Scientist: The target is a C-type cytochrome from Phnomibacter ginsenosidimutans.

Target sequence: MAGAKTANDAGKQLFFNRCASCHMVNKDLTGPALKGVESRWPDQQKLYGFIRNSDSVIQRDAYARQLWLDYNQTAMLPHPDLTDEQIRSILDYIQSVSE

Starting minibinder: GRPLTEREKRRQRRALQRAIRRRAERFQALARRLASAEEAAREFRELMRELIGRAGGDRRLRAFLSRELRRLLEGWEEQMREIVEWRERRRQ

Co-folded model of the target and the binder:
């Protein structure tokens, strides 16, 4: 079961189950294109917290608030159950298909 | 057509926000049981028709929602097609 194909499959499945309703990797949709997202955030913990509960971060962080204003004042659906490993796999999938 | 008033702009924004949330919730539910991209596209189009219909006689709001939601539907159909194809390849 272990291997690069299995890891990519998990991230891809999570991306489609959790992110794809509002995001594409290489084009804007409801929300911004996700290529390059890791470099746009100042640190990993803030990005992971935003993915889990964007409402709370929007209230406390200027960058998150600007994103919220730029995208129709719409918070993402919360994902409080995602582990760091699961979020990592999503981000690895995004990187693998980024143009 | 005349410029939108600020009240009209706020109404359009709030209606789009509600539509986005309802569609995201429906997408997540469908992704857990989805058997085909065509089923997902049909479900999304029906939901969009219902959301646009709730604008009632407000023609400017209906036109706005029709344009915005139709554009987003094409992106969703592309993504659902890819996941169906990926699942099919895994079964072979």
């Amino acid at each position: 079961m272990a291997g690069a194909k299995t890891a990519n499959d998990a991230g891809k499945q999570l991306f489609f189950n959790r992110c794809a309703s509002c995001h594409m990797v290489n084009k804007d949709l409801t929300g911004p294109a996700l290529k390059g997202v890791e470099s746009r955030w100042p640190d990993q913990q803030k990005l992971y917290g935003f993915i889990r509960n964007s409402d709370s971060v929007i209230q406390r962080d200027a960058y998150a608030r600007q994103l919220w204003l730029d995208y129709n004042q719409t918070a993402m659906l919360p994902h409080p159950d995602l582990t760091d490993e699961q979020i990592r796999s999503i981000l690895d999938y995004i990187q693998s298909v980024s143009e | 057509g005349r410029p939108l008033t600020e009240r009209e702009k706020r109404r359009q924004r709030r209606a789009l926000q509600r539509a986005i949330r309802r569609r995201a919730e429906r997408f997540q539910a469908l992704a857990r049981r989805l058997a085909s991209a065509e089923e997902a596209a049909r479900e999304f189009r029906e939901l969009m028709r219902e959301l646009i219909g709730r604008a009632g006689g407000d023609r400017r709001l209906r036109a706005f929602l029709s344009r915005e939601l139709r554009r987003l539907l094409e992106g969703w159909e592309e993504q659902m097609r890819e996941i169906v194809e990926w699942r099919e390849r895994r079964r072979q």

All structures and binding effects here are model predictions, and experiments might show something different.

What does the binder mutation R21I do?

Colleague: It is predicted to improve binding. The binder's Arg21, in helix 1, has no lasting contact with the target, whereas isoleucine rests against target Leu77. A compact hydrocarbon side chain probably suits that leucine better than a flexible, charged one. This becomes the best design so far.

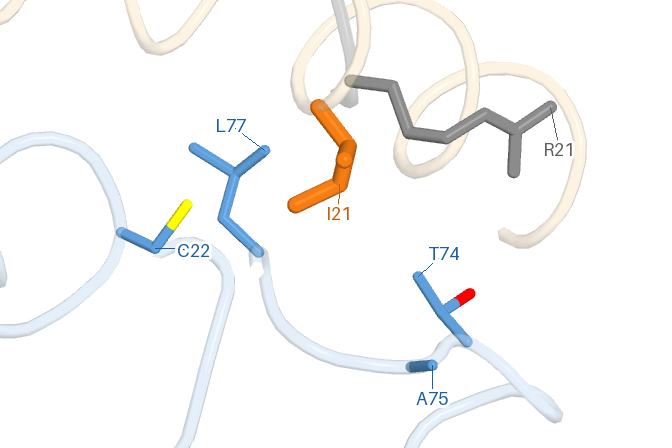
R21I near target Cys22, Thr74, Ala75 and Leu77, with the old side chain gray, the new one orange and target residues blue. Here and below, any dashes link polar atoms that lie close in one sampled model; a bond that most other predictions lack is treated as absent in the text.

Scientist: What about adding R32Y and R87M?

Colleague: The calculation disfavors the pair, so it is dropped. In helix 1, Arg32 lies against target Asn17; tyrosine keeps that contact and adds packing and a hydrogen bond with target Gln13. In helix 3, Arg87 grazes the same asparagine, while methionine finds no regular partner. These contacts don't readily explain the decline.

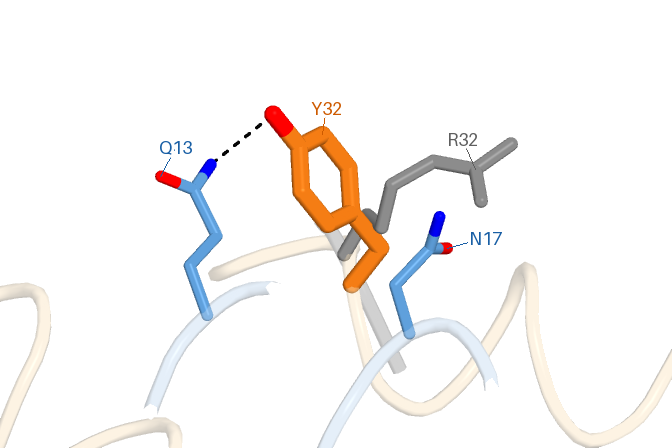
R32Y beside target Gln13 and Asn17.

Scientist: How does Q79G fare?

Colleague: It is predicted to impair binding severely. Gln79, in helix 3, sits against target Phe16, Ala20 and Met24 and hydrogen-bonds to the target backbone at Ala20 and His23. With glycine, the binder has no reliable placement. Glutamine likely serves as an anchor, and glycine may also weaken the helix. Gln79 stays.

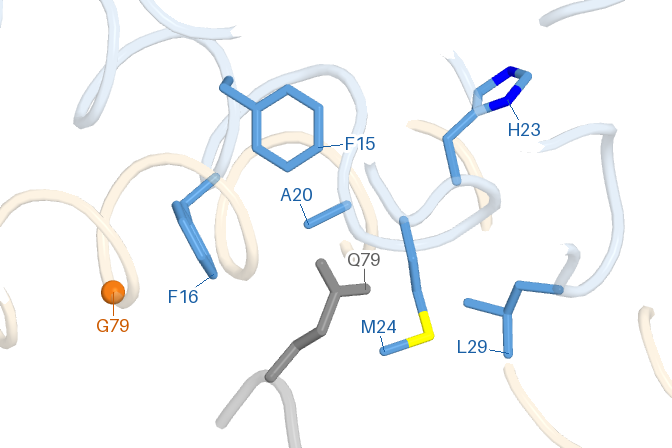
Q79G laid onto the earlier pose, near target Phe16, Ala20, His23 and Met24.

Scientist: And A24V with W86Y?

Colleague: That variant is strongly disfavored by the calculation and is discarded. Ala24 in helix 1 meets target Leu77, and Trp86 in helix 3 lies across target Asp9 and Lys12. The variant's pose is uncertain. Valine might crowd its site, or tyrosine might cover too little surface, but their effects can't be separated.

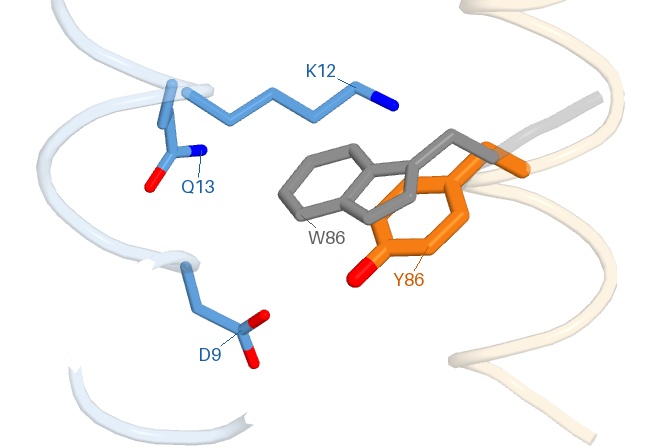
W86Y laid onto the earlier pose, with target Asp9, Lys12 and Gln13.

Scientist: What happens with R62K and L72R?

Colleague: Binding is predicted to be greatly impaired, so neither is kept. Both are in helix 3, where Arg62 has no stable target contact and Leu72 nestles against target Leu29 and Thr30. No dependable pose emerges. Putting a charge into that largely nonpolar contact is the likelier cause, though it isn't isolated.

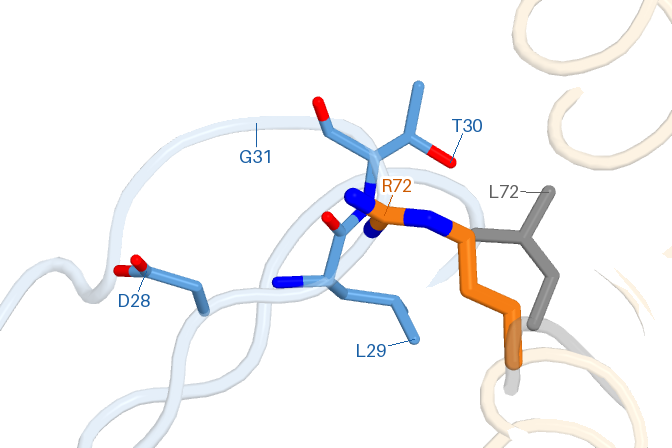
L72R laid onto the earlier pose, beside target Asp28, Leu29, Thr30 and Gly31.

Scientist: How about R32M with R71K?

Colleague: This pair is disfavored by the calculation and set aside. The binder's Arg32 contacts target Asn17, and Arg71 in helix 3 brushes target Leu29. The replacements can't be placed with confidence. Methionine may be a poorer neighbor for the polar asparagine, but either mutation could be responsible.

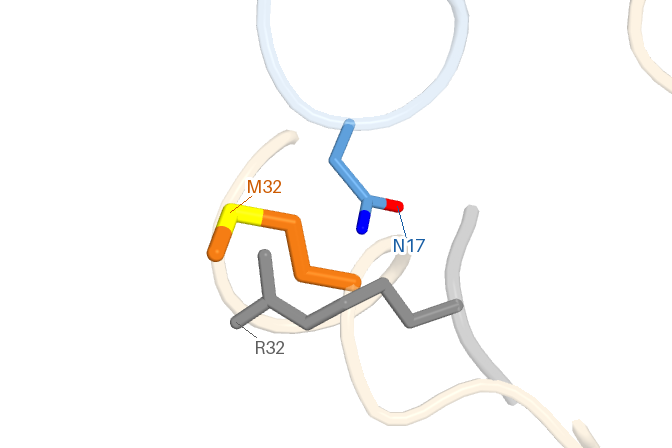
R32M laid onto the earlier pose, next to target Asn17.

Scientist: What do R14L and L72A do together?

Colleague: They are predicted to impair binding, and both are dropped. Arg14 in helix 1 leans on target Asn72, while the binder's Leu72 covers target Leu29 and Thr30. The new contacts are unclear because the pose is unreliable. Alanine may be too short to do the leucine's job, although R14L could contribute.

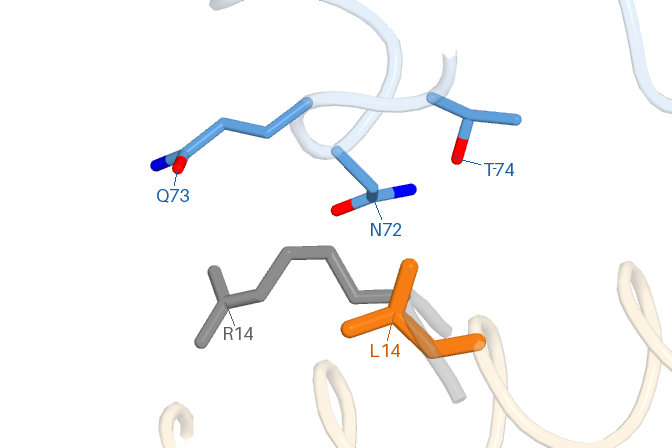
R14L near target Asn72, Gln73 and Thr74.

Scientist: And A24L with G75M?

Colleague: The calculation strongly disfavors them, leaving the best design so far unchanged. The binder's Ala24 touches target Leu77, and Gly75 in helix 3 only skims target Met24 and Leu29. Both mutations add bulk, and no convincing pose results. This variant and the one containing A24V both enlarge position 24, which suggests limited room there without proving it.

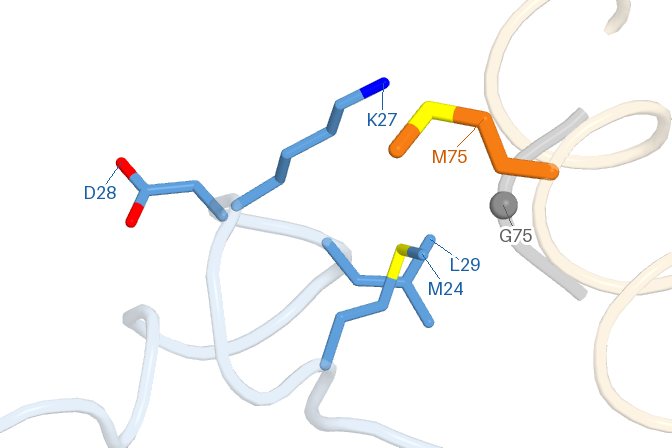
G75M beside target Met24, Lys27, Asp28 and Leu29.

Scientist: What comes of R14S with Q28W?

Colleague: Predicted binding is about the same, so they aren't adopted. Serine retains only a faint version of Arg14's contact with target Asn72. Gln28, in helix 1, lies against target Asn17 and Arg18 and hydrogen-bonds to their backbone. Tryptophan instead bonds to the backbone of target Phe16 and contacts Phe16, Ala20 and Ser21. Elsewhere, binder Ile21 reaches target Thr30, binder Glu25 reaches target Leu77, and binder Arg71 bonds to the backbone of target Asp28. Gains and losses may cancel.

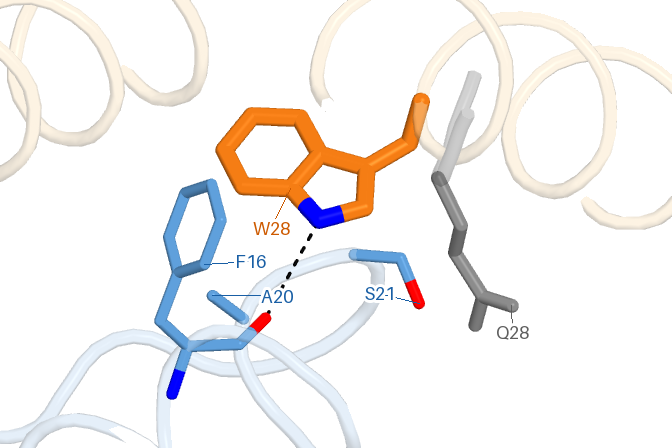
Q28W with target Phe16, Ala20 and Ser21, the old binder laid onto the new pose.

Scientist: What about A24S alone?

Colleague: The calculation has no real preference, and Ala24 stays. Alanine's contact with target Leu77 gives way to glancing contacts with target Ser21 and Leu77. Serine is polar but small, so its being tolerated fits the idea that size matters here.

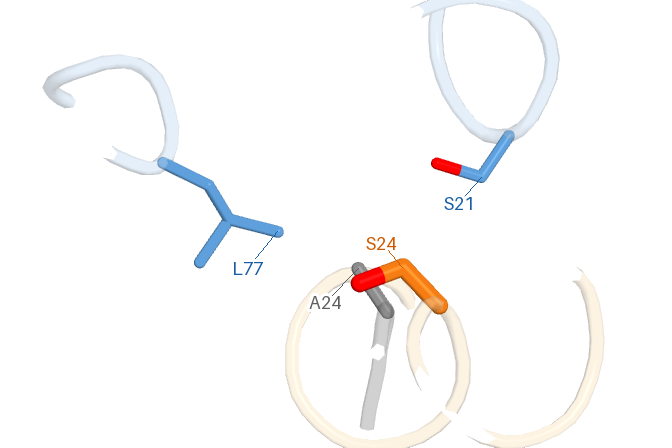
A24S near target Ser21 and Leu77.

Scientist: How do I21V and W76Q fare?

Colleague: They are predicted to impair binding sharply and are rejected. The binder's Ile21 meets target Leu77, while Trp76 in helix 3 rests on target Ser21 and hydrogen-bonds to its backbone. The variant lacks a trustworthy pose. Losing the indole, which combines a broad surface with a hydrogen-bond donor, is a plausible cause, but shortening Ile21 may matter too.

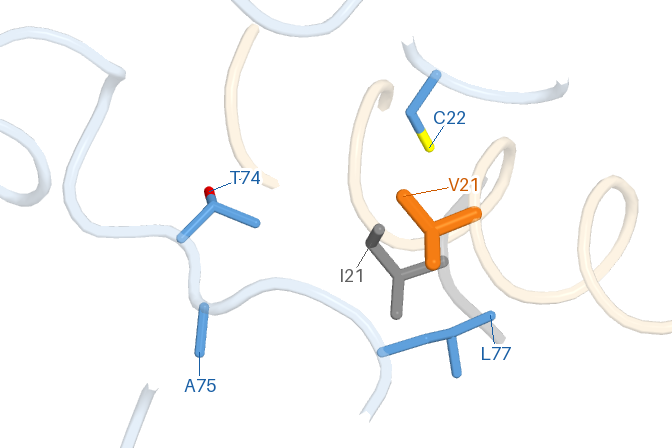
I21V laid onto the earlier pose, with target Cys22, Thr74, Ala75 and Leu77.

Scientist: And G75L with I83Y?

Colleague: This variant is favored by the calculation and becomes the best design so far. Where glycine hardly reaches target Met24 and Leu29, leucine fits against both, plausibly filling a hydrophobic gap. Further along helix 3, tyrosine keeps isoleucine's contact with target Phe16, now pairing two aromatic residues. Binder Ile21 and Glu25 gain contacts with target Thr30 and Leu77, respectively, and binder Arg89 no longer sits close to the like-charged target Lys12. Neither mutation can be credited alone.

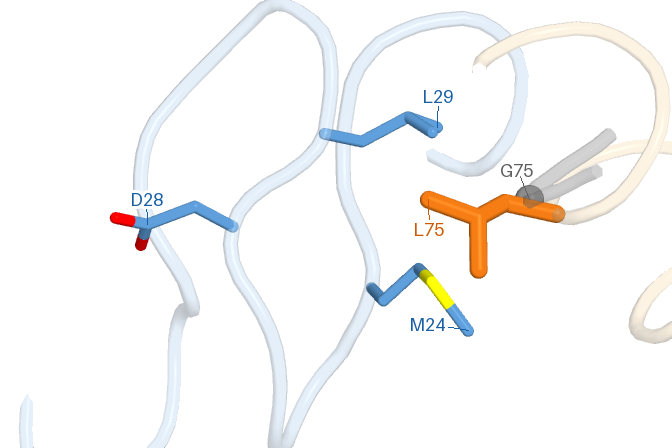
G75L beside target Met24, Asp28 and Leu29.

Scientist: From there, what do E25I and L75M do?

Colleague: They are predicted to impair binding, so Glu25 and Leu75 remain. In helix 1, isoleucine contacts target Leu77 just as glutamate does. Methionine keeps leucine's contacts with target Met24 and Leu29 and also reaches target Lys27. The contacts offer no clear reason for the result.

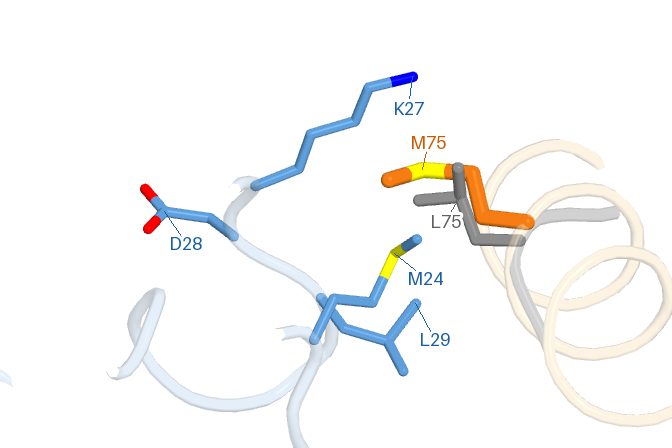
L75M near target Met24, Lys27, Asp28 and Leu29.

Scientist: What about Q28F?

Colleague: It leaves predicted binding essentially unchanged and isn't carried forward. In this design, the binder's Gln28 only brushes target Asn17 and Ser21. Phenylalanine settles against that serine, and the pose shifts. Target Asn72 trades binder Arg14 for binder Arg18, and binder Glu25 moves from target Leu77 to Cys22. Target Thr30 gains contact with binder Leu72 but loses its backbone hydrogen bond with binder Gln17. It looks like an even exchange.

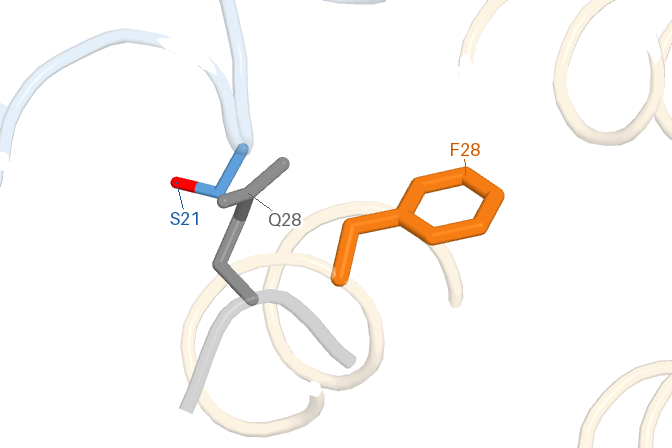
Q28F beside target Ser21, the old binder laid onto the new pose.

Scientist: How does R18E with A31Y turn out?

Colleague: The calculation favors it, making it the best design so far. Both sites are in helix 1. The binder's Arg18 grazes target Thr74, and glutamate has no persistent contact. Ala31 has none either, but tyrosine reaches target Phe16 and Ala20. Covering that nonpolar patch with a ring is a reasonable explanation, though the charge reversal might contribute. Binder Leu72 also gains contact with target Thr30, while binder Ile21, Glu25 and Arg90 lose their packing against target Thr30, Leu77 and Asp9, respectively.

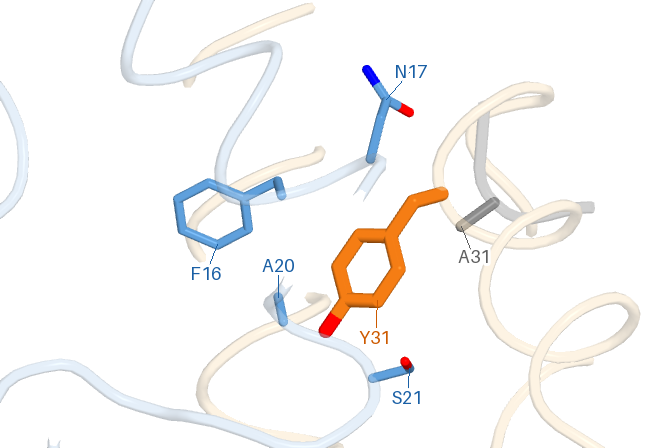
A31Y with target Phe16, Asn17, Ala20 and Ser21.

Scientist: What if Q28W is now paired with Y83A?

Colleague: That is strongly disfavored by the calculation, and neither is retained. The binder's Gln28 contacts target Asn17 and bonds to the backbone of target Arg18. Tryptophan switches to a backbone bond with target Phe16 and lies against target Ala20 and Ser21. Alanine at 83 still touches Phe16, though it has no ring to offer. Binder Tyr31 loses target Phe16 and Ala20, binder Trp86 gains target Gln13 and Phe16, and target Leu77 exchanges binder Ala24 for Glu25. Since Q28W is tolerated alongside R14S, the cost here may come from competition with the newer Tyr31, from losing Tyr83, or from both.

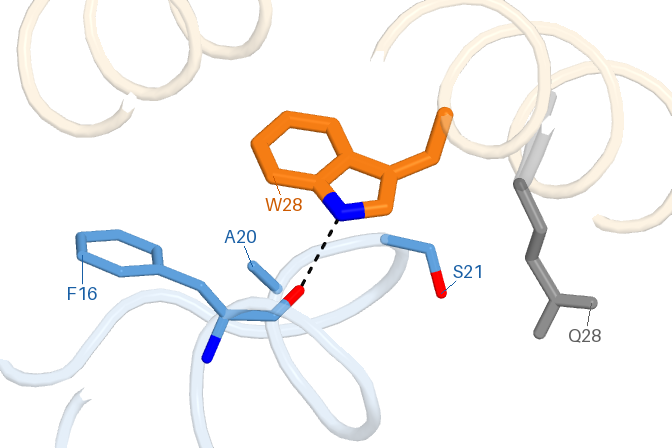
Q28W near target Phe16, Ala20 and Ser21, the old binder laid onto the new pose.

Scientist: What does A41E do?

Colleague: The calculation is indifferent to it, so the best design so far stands. Position 41 is in helix 2, where neither alanine nor glutamate has a sustained contact with the target.

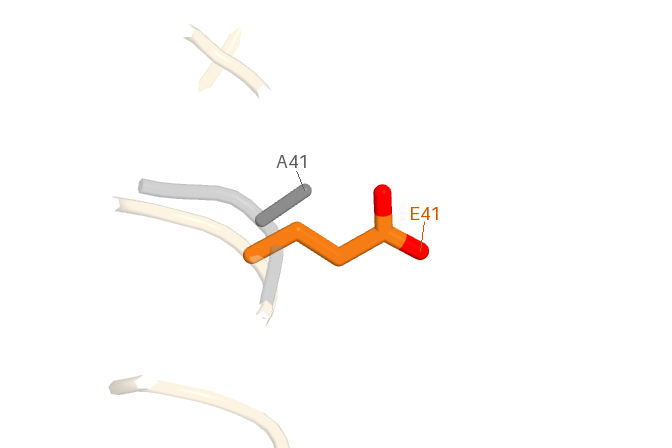
A41E, with no target residue close enough to be drawn.

Scientist: And I20V together with A41E?

Colleague: The pair is predicted to improve binding, and both are kept. In helix 1, valine contacts target Thr30 as isoleucine does, while Glu41 still has no target partner. Binder Gln17 gains packing against target Asn72. Because A41E alone is neutral, I20V probably accounts for the gain, perhaps because a smaller side chain lets the helix settle more comfortably.

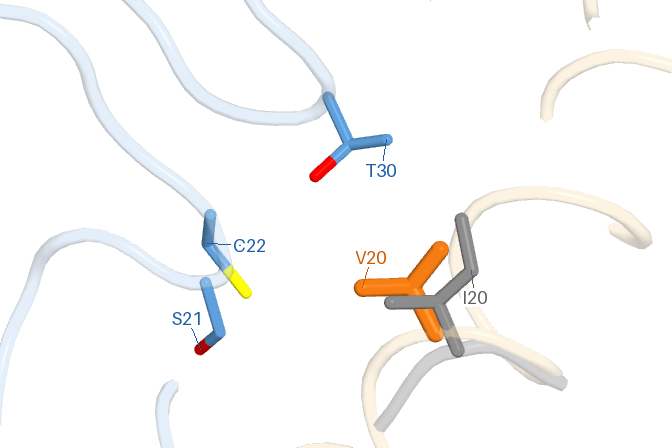
I20V near target Ser21, Cys22 and Thr30.

Scientist: Which design is best overall?

Colleague: The one carrying R18E, I20V, R21I, A31Y, A41E, G75L and I83Y. The calculation strongly favors it over the start, with moderate confidence in its predicted interface.

Final sequence: GRPLTEREKRRQRRALQEAVIRRAERFQALYRRLASAEEAEREFRELMRELIGRAGGDRRLRAFLSRELRRLLELWEEQMREYVEWRERRRQ

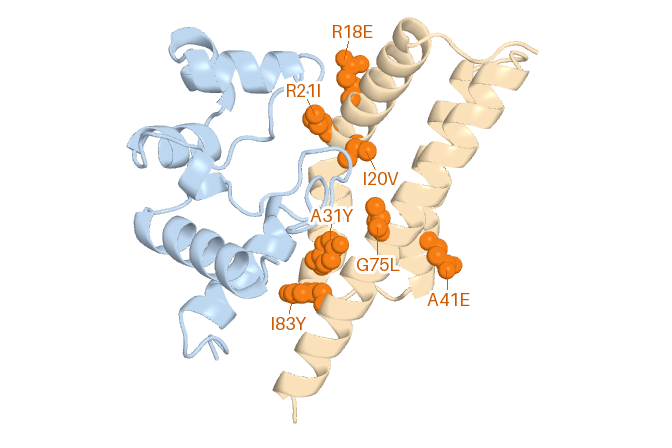
The whole final complex, with the target pale blue, the binder pale orange and side chains that differ from the start as orange spheres.

Scientist: So what does this target want from a binder?

Colleague: The predictions favor nonpolar packing from helices 1 and 3, supported by hydrogen bonds to the target backbone. The clearest anchor is binder Gln79, whose amide bonds to target Ala20 and His23. Binder Trp76, Gln17 and Gln28 likewise bond to the backbone of target Ser21, Thr30 and Arg18, respectively.

For packing, the favored binder has leucines at 72 and 75 against the target's Met24, Leu29 and Thr30 patch, and aromatic rings at 31 and 83 around target Phe16, although that evidence comes from paired mutations. Valine appears preferable to isoleucine at 20. Isoleucine is favored over arginine at 21, even though its contact with target Leu77 doesn't persist in the final model. Toward the edges, binder Trp86 covers target Asp9 and Lys12, binder Glu78 forms a salt bridge with target Lys27, and binder Arg32 meets target Asn17.

The predictions argue most directly against removing the side chain at binder position 79. More tentatively, they argue against bulk at 24, a charged or very short residue at 72, methionine at 75, replacing Arg32, shrinking Trp76, Tyr83 or Trp86, and placing tryptophan at 28 when Tyr31 already occupies the same patch.